Interviewer: One lysine on a strand of this target, a peptidase M23 domain-containing protein, meets aliphatic, aromatic and acidic binder side chains at once.

The target sequence is: MTQKTVNKYVYPLTVGENTRVSYDESPAHIGNLKHSVDFIVAEGTPVLVAADGIVVDLKTNSDIGGQEKELESLGNFIEVKHAHNEYSEYEHLKKDSVPVKIGDTVRQGQFIGLSGATGWLAHLGPHLHFMVGKYGKTNEDYETLEIVWEK

The starting minibinder is: MREIVEKLLEDTEEELEKMEAKGDPDDEESIATLKNIIEDFKEILDDPELLEPYMKRLESRVF

Co-folded model of the target and the binder:
């Protein structure tokens, strides 16, 4: 099947001189998550939705982060459903920074929260972990896709 | 937990109706996106083999 997204995505934040974009291998970039992208940015950087869609899941109220994988469930995130069974994920968000709720329609480039350092691997410093993937039809499996960027 | 997907469908349908009523030509691509998403939710709701994994995923948040 295709390993690339059907939708085209913009970067989920404004890239400035101090922004570093990394596809480098890490414990969070292997297996089904291998097409994940880290944006190395200061905490509090505005996060923008990468394509039109609907907010389908989120967690917004944690201020806990660290190196233990068990902290993964304590990371703040937003999940947005897009056309063509694609879902974008915006992880490690700052506590209480997300102004959207489940069911909200969002437009590409819309502000949806602030970057932070919550959850797993937060000890590596503030960053936005971003990925686009799809779920299996009859199972819970999530698999990242190679992101097709708009320019 | 079916209710969660039903609410998502309702919210998406309401937004589609608003966009179509405005008739703004700049919304054409967004309208197509919402229609695609609506059809996905309807398919999920009509097929237990699709609905059950979707509901488990929402409960567990595991990748």
């Amino acid at each position: 099947m295709t390993q690339k997204t059907v939708n085209k995505y913009v970067y989920p934040l404004t890239v400035g001189e101090n922004t570093r974009v990394s596809y480098d291998e890490s414990p969070a970039h292997i297996g089904n998550l291998k097409h994940s992208v880290d944006f190395i940015v200061a905490e509090g950087t505005p996060v923008l939705v990468a394509a039109d869609g609907i907010v389908v899941d989120l967690k917004t109220n944690s201020d806990i982060g660290g190196q233990e994988k068990e902290l993964e469930s304590l990371g703040n995130f937003i999940e947005v459903k897009h056309a063509h069974n694609e879902y974008s994920e915006y992880e490690h968000l700052k506590k209480d920074s997300v102004p959207v709720k489940i069911g909200d329609t969002v437009r590409q480039g819309q502000f949806i929260g602030l970057s932070g350092a919550t959850g797993w691997l937060a000890h590596l410093g503030p960053h936005l972990h971003f990925m686009v993937g799809k779920y299996g039809k009859t199972n819970e499996d999530y698999e990242t896709l190679e992101i097709v960027w708009e320019k | 937990m079916r209710e969660i997907v039903e609410k998502l469908l309702e919210d998406t349908e309401e937004e589609l109706e608003k966009m179509e009523a405005k008739g703004d030509p700049d919304d054409e691509e967004s309208i197509a996106t919402l229609k695609n998403i609506i059809e996905d939710f309807k398919e999920i709701l009509d097929d237990p083999e699709l609905l059950e994994p979707y509901m488990k995923r929402l409960e567990s948040r595991v990748f």

How do they fit together?

Designer: Every structure and outcome here is computed, and none of these binders has been made or tested. The binder's second helix crosses that lysine, target Lys81. Its first helix lies against target Ile54 and Val56, its third runs along target Tyr135 to Glu140, and its tail reaches target Glu89.

Interviewer: Would L8E likely compromise the binder's hold?

Designer: Yes, the predicted loss is large. Leu8, in the first helix, rests against target Val56, which glutamate only grazes. A charged group is presumably a poor partner for that hydrophobic side chain.

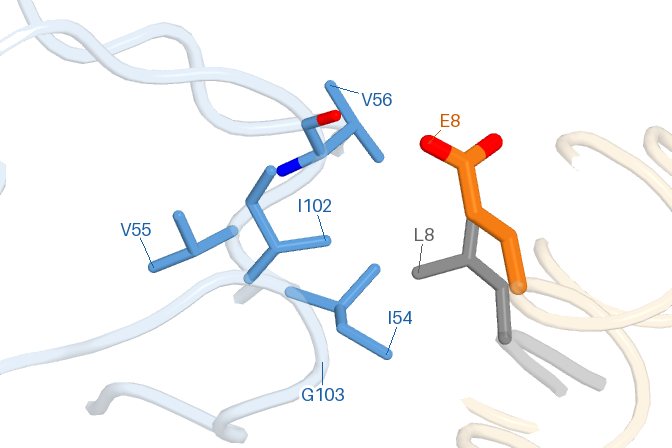
L8E near target Ile54 and Val56, with the old side chain gray, the new one orange and target residues blue. Only one of the repeated predictions is pictured each time, with dashes for its possible hydrogen bonds; only those that persist from model to model count as bonds in the text.

Interviewer: Does I37F bring about stronger predicted binding than the starting design?

Designer: No, predicted binding weakens sharply. Ile37, in the second helix, nestles among target Gly53, Ile54, Lys81 and His82. The mutant cannot be placed reliably, which suggests that a rigid ring is too bulky for the spot.

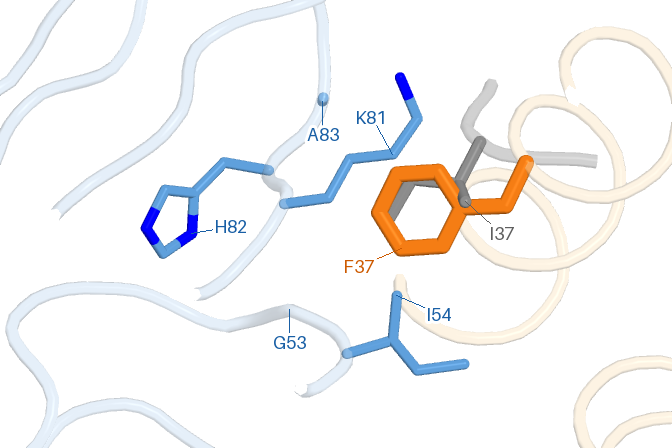
I37F among target Gly53, Ile54, Lys81 and His82.

Interviewer: Is R57M worth synthesizing if my goal is higher predicted affinity?

Designer: No, it is predicted to bind worse. Arg57, in the third helix, lies against target Tyr135, as does methionine, while binder Ser30 loses its packing against target Arg107. Arginine's positive charge may suit the aromatic ring and nearby acidic residues better.

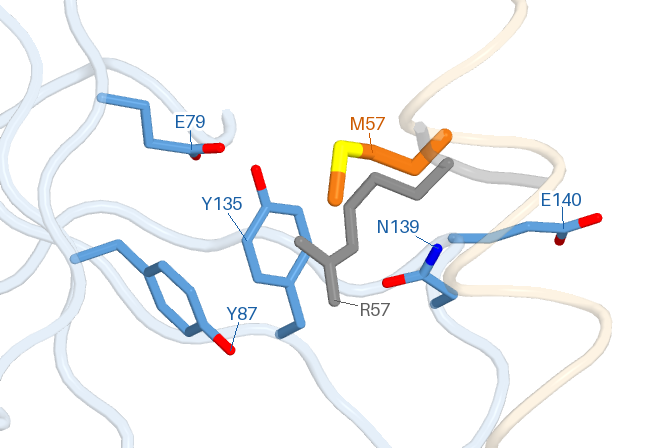
R57M beside target Glu79, Tyr135 and Glu140.

Interviewer: Would L8W/P53Y/F63Y likely loosen the hold?

Designer: Yes, predicted binding is far weaker. Originally, binder Leu8 meets target Val56, binder Pro53 meets target Thr138 and Asn139, and binder Phe63 meets target Glu89, Met131 and Tyr142. With all three enlarged, no dependable arrangement emerges, and no single mutation can take the blame.

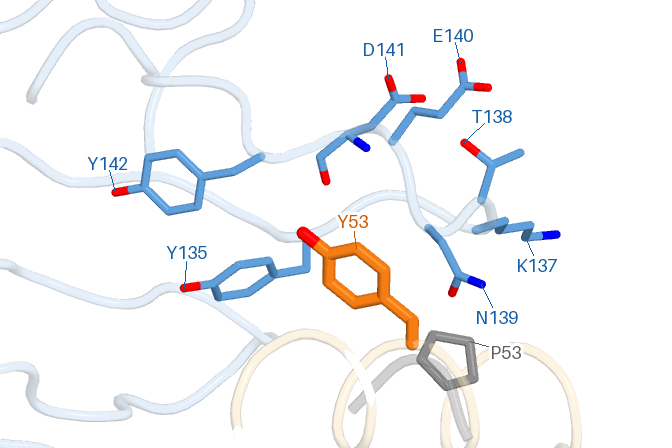
P53Y near target Lys137, Thr138 and Asn139.

Interviewer: Does R57E strengthen the modelled binding?

Designer: No, predicted binding weakens. Like methionine, glutamate keeps the contact with target Tyr135, so merely touching the ring seems insufficient. Both replacements remove the positive charge, a plausible common cause.

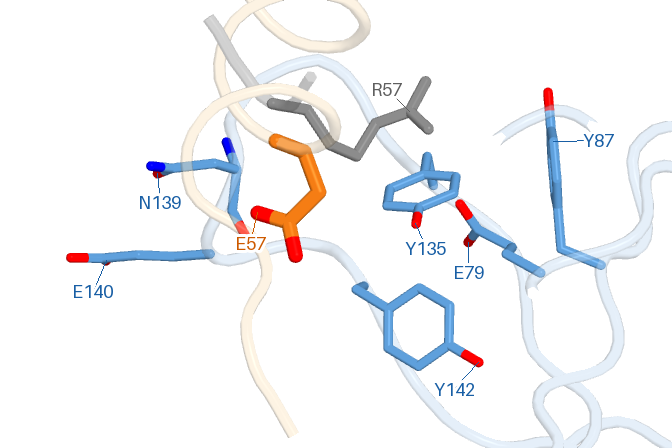
R57E beside target Glu79, Tyr87 and Tyr135.

Interviewer: Is T33Y worth making?

Designer: No, it is expected to bind far worse. Thr33, in the second helix, sits against target Asp52. Tyrosine keeps that contact and reaches target Ala83, but binder Ile37 loses target Ile54. The ring may wedge the helix away from its snug fit.

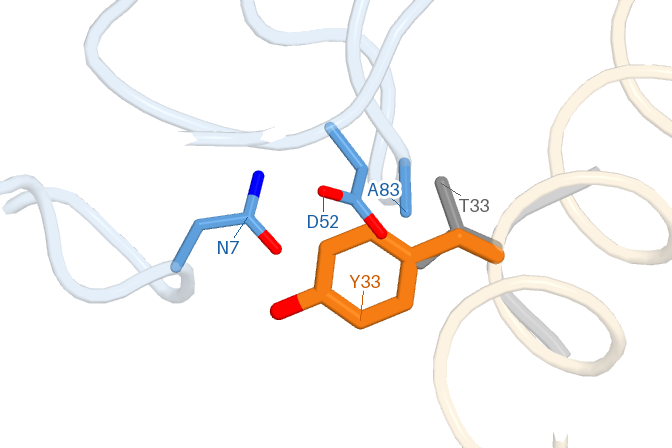
T33Y beside target Asn7, Asp52 and Ala83.

Interviewer: Would T33Y/L34F/F41W likely compromise the hold?

Designer: Yes, severely, by prediction. Each ring touches more of the target: binder Tyr33 adds Asn7 and Ala83 to Asp52, binder Phe34 adds Asp52, Gly53 and Thr105 to Ile54, and binder Trp41 adds Ile54 and Val56 to Lys81. Yet binder Leu8, Ser30 and Lys56 lose packing against target Val56, Arg107 and Glu140, respectively. Bulk on the second helix seems to disturb the surrounding fit.

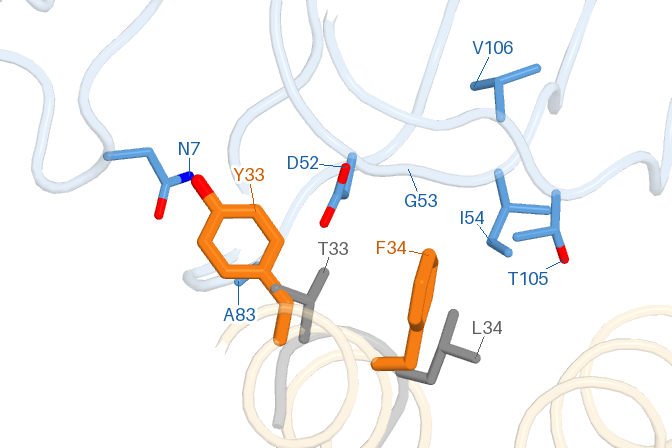
L34F and T33Y near target Asp52, Ile54, Ala83 and Thr105.

Interviewer: Does N36T give stronger predicted binding?

Designer: No, modelled binding weakens. Asn36, in the second helix, touches target Ala83 and hydrogen bonds to the backbone of target His84. Threonine keeps only the Ala83 contact, perhaps because its hydroxyl lacks the amide's reach.

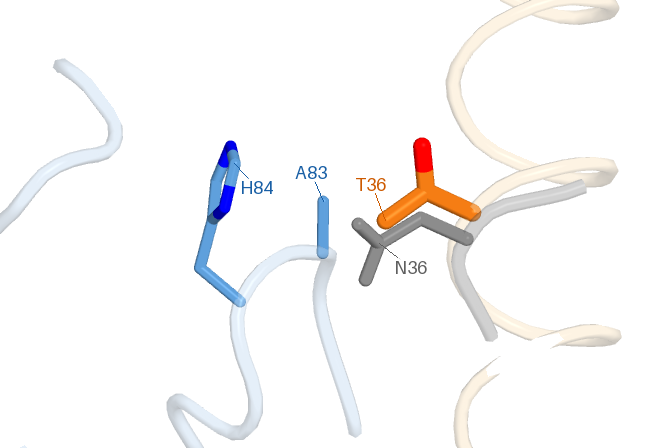
N36T beside target Ala83 and His84.

Interviewer: Is N36I worth synthesizing?

Designer: No, it is predicted to bind worse. Isoleucine leans on target Ala83 and His84, but its side chain cannot hydrogen bond. Binder Asp40 picks up a bond to the His84 backbone, while binder Ser30 loses packing against target Arg107. Both replacements suggest that asparagine's own bond matters.

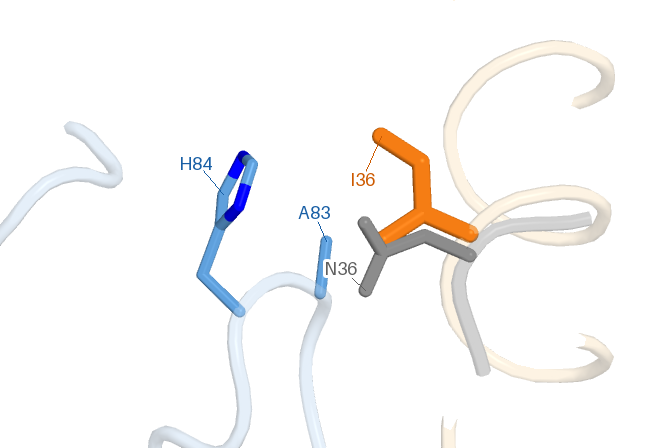
N36I beside target Ala83 and His84.

Interviewer: Would D40W likely weaken the hold?

Designer: Yes, a large loss is expected. Asp40, in the second helix, forms a salt bridge with target Lys81, and the mutant has no trustworthy placement. Lost charge, added bulk or both could be responsible.

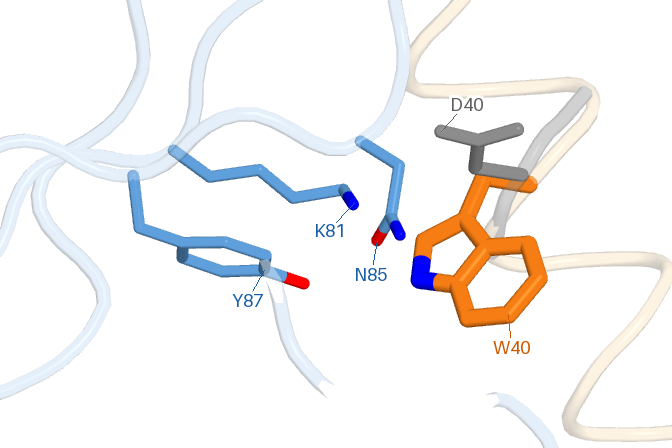
D40W laid onto the earlier design's pose, near target Lys81, Asn85 and Tyr87.

Interviewer: Does I37W bring stronger predicted binding?

Designer: No, computed binding falls steeply. Like phenylalanine, tryptophan leaves the binder's position uncertain. The hollow between target Ile54 and Lys81 appears to fit isoleucine with little room for an aromatic ring.

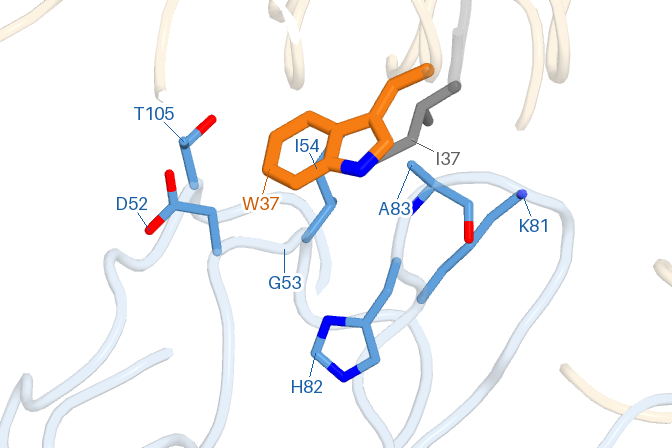
I37W among target Gly53, Ile54, Lys81 and His82.

Interviewer: Is M19L worth making?

Designer: Yes, it is predicted to bind better. Met19, in the first helix, only brushes target Arg107, and leucine has no lasting target contact, so contacts don't explain the gain. Leucine might steady the binder's own fold. This mutant becomes the best design so far.

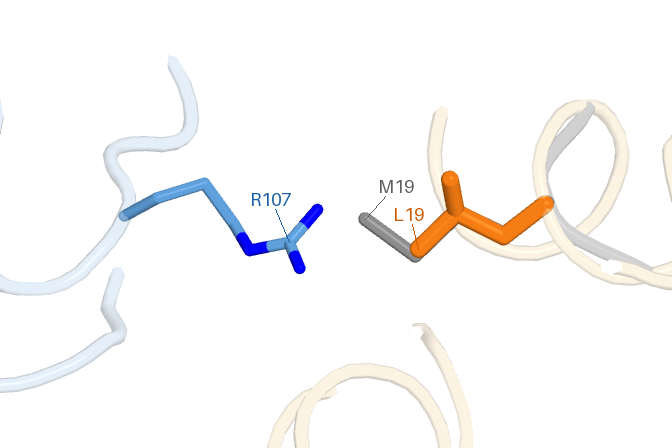
M19L near target Arg107.

Interviewer: Would adding M1S/D11A/L50Y likely compromise the hold?

Designer: Unlikely; the hold is expected to tighten. Binder position 1 stays free of lasting target contacts either way. In the first helix, Ala11 touches target Gly103 as aspartate does, and in the third, Tyr50 replaces leucine against target Lys137. Alanine favors helices and tyrosine can lie along a lysine, but neither effect is isolated. All three mutations carry forward.

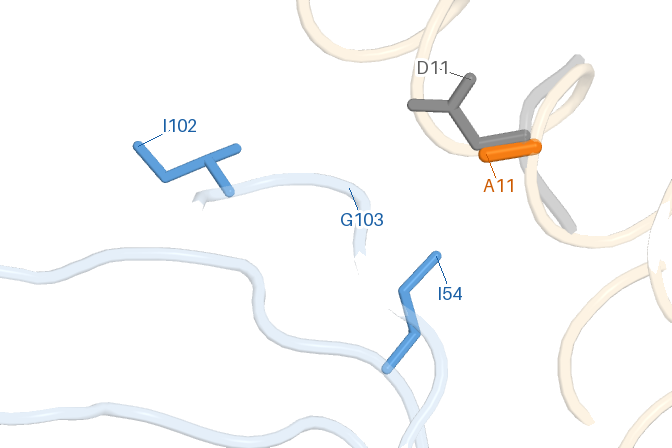
D11A near target Ile54, Ile102 and Gly103.

Interviewer: Does A11S give stronger modelled binding than the best design so far?

Designer: No, predicted binding is about the same. Serine keeps the contact with target Gly103, and its hydroxyl apparently adds little. Alanine stays.

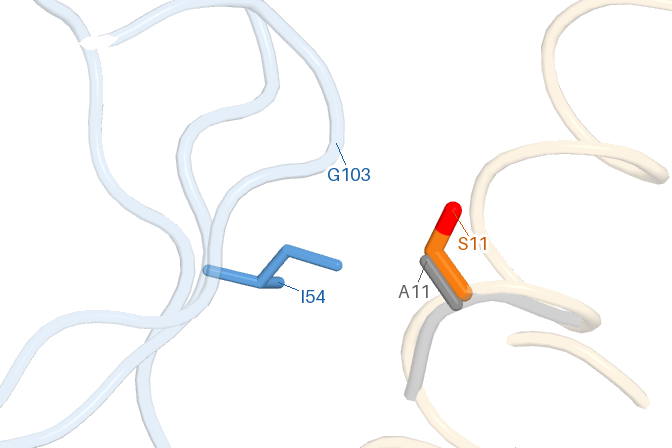
A11S near target Ile54 and Gly103.

Interviewer: Is P53G worth synthesizing?

Designer: Yes, it is predicted to bind more tightly. Binder Pro53, in the third helix, rests on target Thr138 and Asn139, whereas glycine merely skims target Lys137. Elsewhere, binder Ile37 regains its starting contact with target Gly53. Removing the rigid proline may let the binder settle better. P53G joins the best design so far.

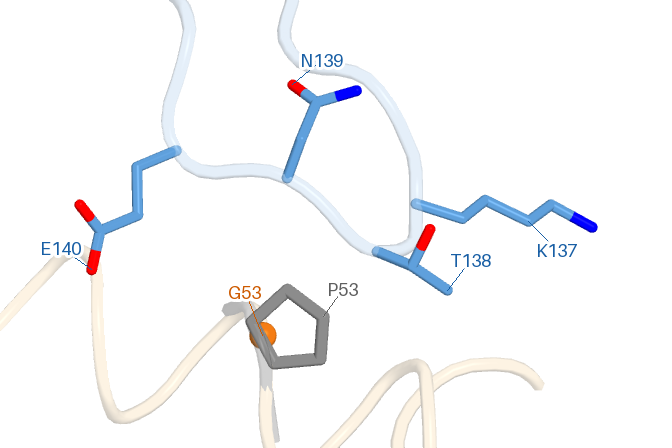
P53G beside target Lys137, Thr138 and Asn139.

Interviewer: Would K56I likely loosen the hold?

Designer: Unlikely; it is expected to stay about the same. Lys56, in the third helix, touches target Glu140, while isoleucine finds no stable partner. That contact seems to contribute little. Lysine stays.

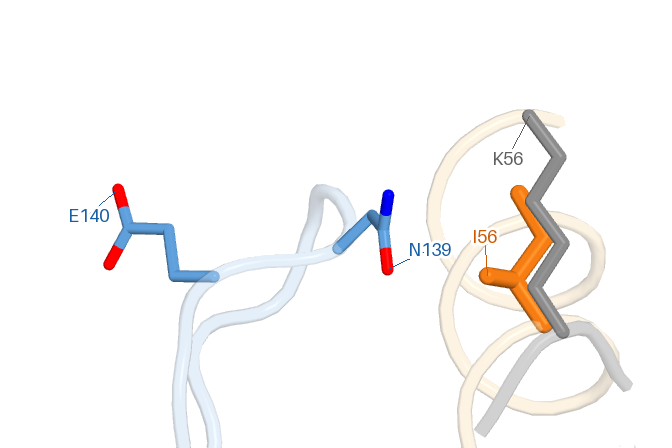
K56I near target Asn139 and Glu140.

Interviewer: Does V62H bring about stronger predicted binding?

Designer: No, modelled binding roughly matches the best design so far. Val62, in the binder's tail, has no persistent contact, while histidine hydrogen bonds to target Asp57 and touches target Phe77. However, binder Phe63 loses target Glu89 and Met131, and binder Ile37 loses target Gly53. Gains and losses may cancel, and valine stays.

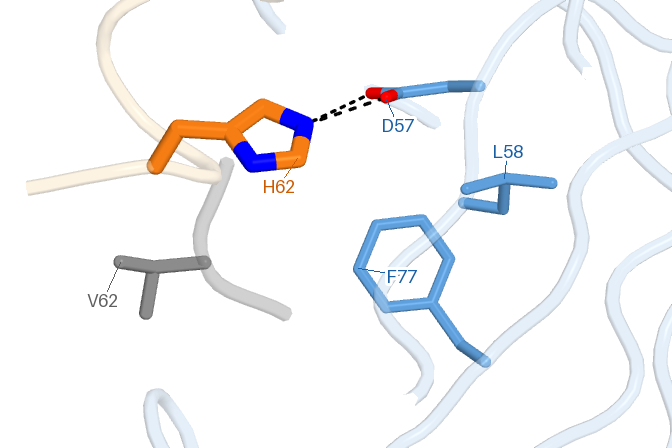
V62H near target Asp57 and Phe77, with the old binder laid onto the new pose.

Interviewer: Which design is best overall?

Designer: M1S/D11A/M19L/L50Y/P53G, predicted to bind far better than the start, with a confidently modelled interface.

Its sequence is: SREIVEKLLEATEEELEKLEAKGDPDDEESIATLKNIIEDFKEILDDPEYLEGYMKRLESRVF

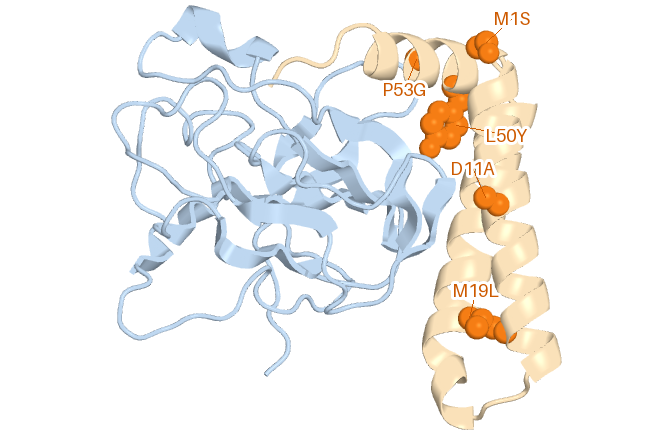
The final complex, with the target pale blue, the binder pale orange and side chains that differ from the start as orange spheres.

Interviewer: What does this target want from a binder?

Designer: The predictions favor a closely fitting second helix: compact, hydrophobic Ile37 between target Ile54 and Lys81, acidic Asp40 paired with that lysine, and the Asn36 amide reaching the backbone of target His84. On either side, they favor hydrophobic Leu8 against target Val56 and positive Arg57 against target Tyr135.

They also favor leucine at binder position 19, glycine over proline at 53, and binder Ser1, Ala11 and Tyr50 as a set. They disfavor an acid at binder position 8, losing the polar partners at 36, 40 or 57, and crowding the second helix with larger aromatic side chains, even when those add contacts.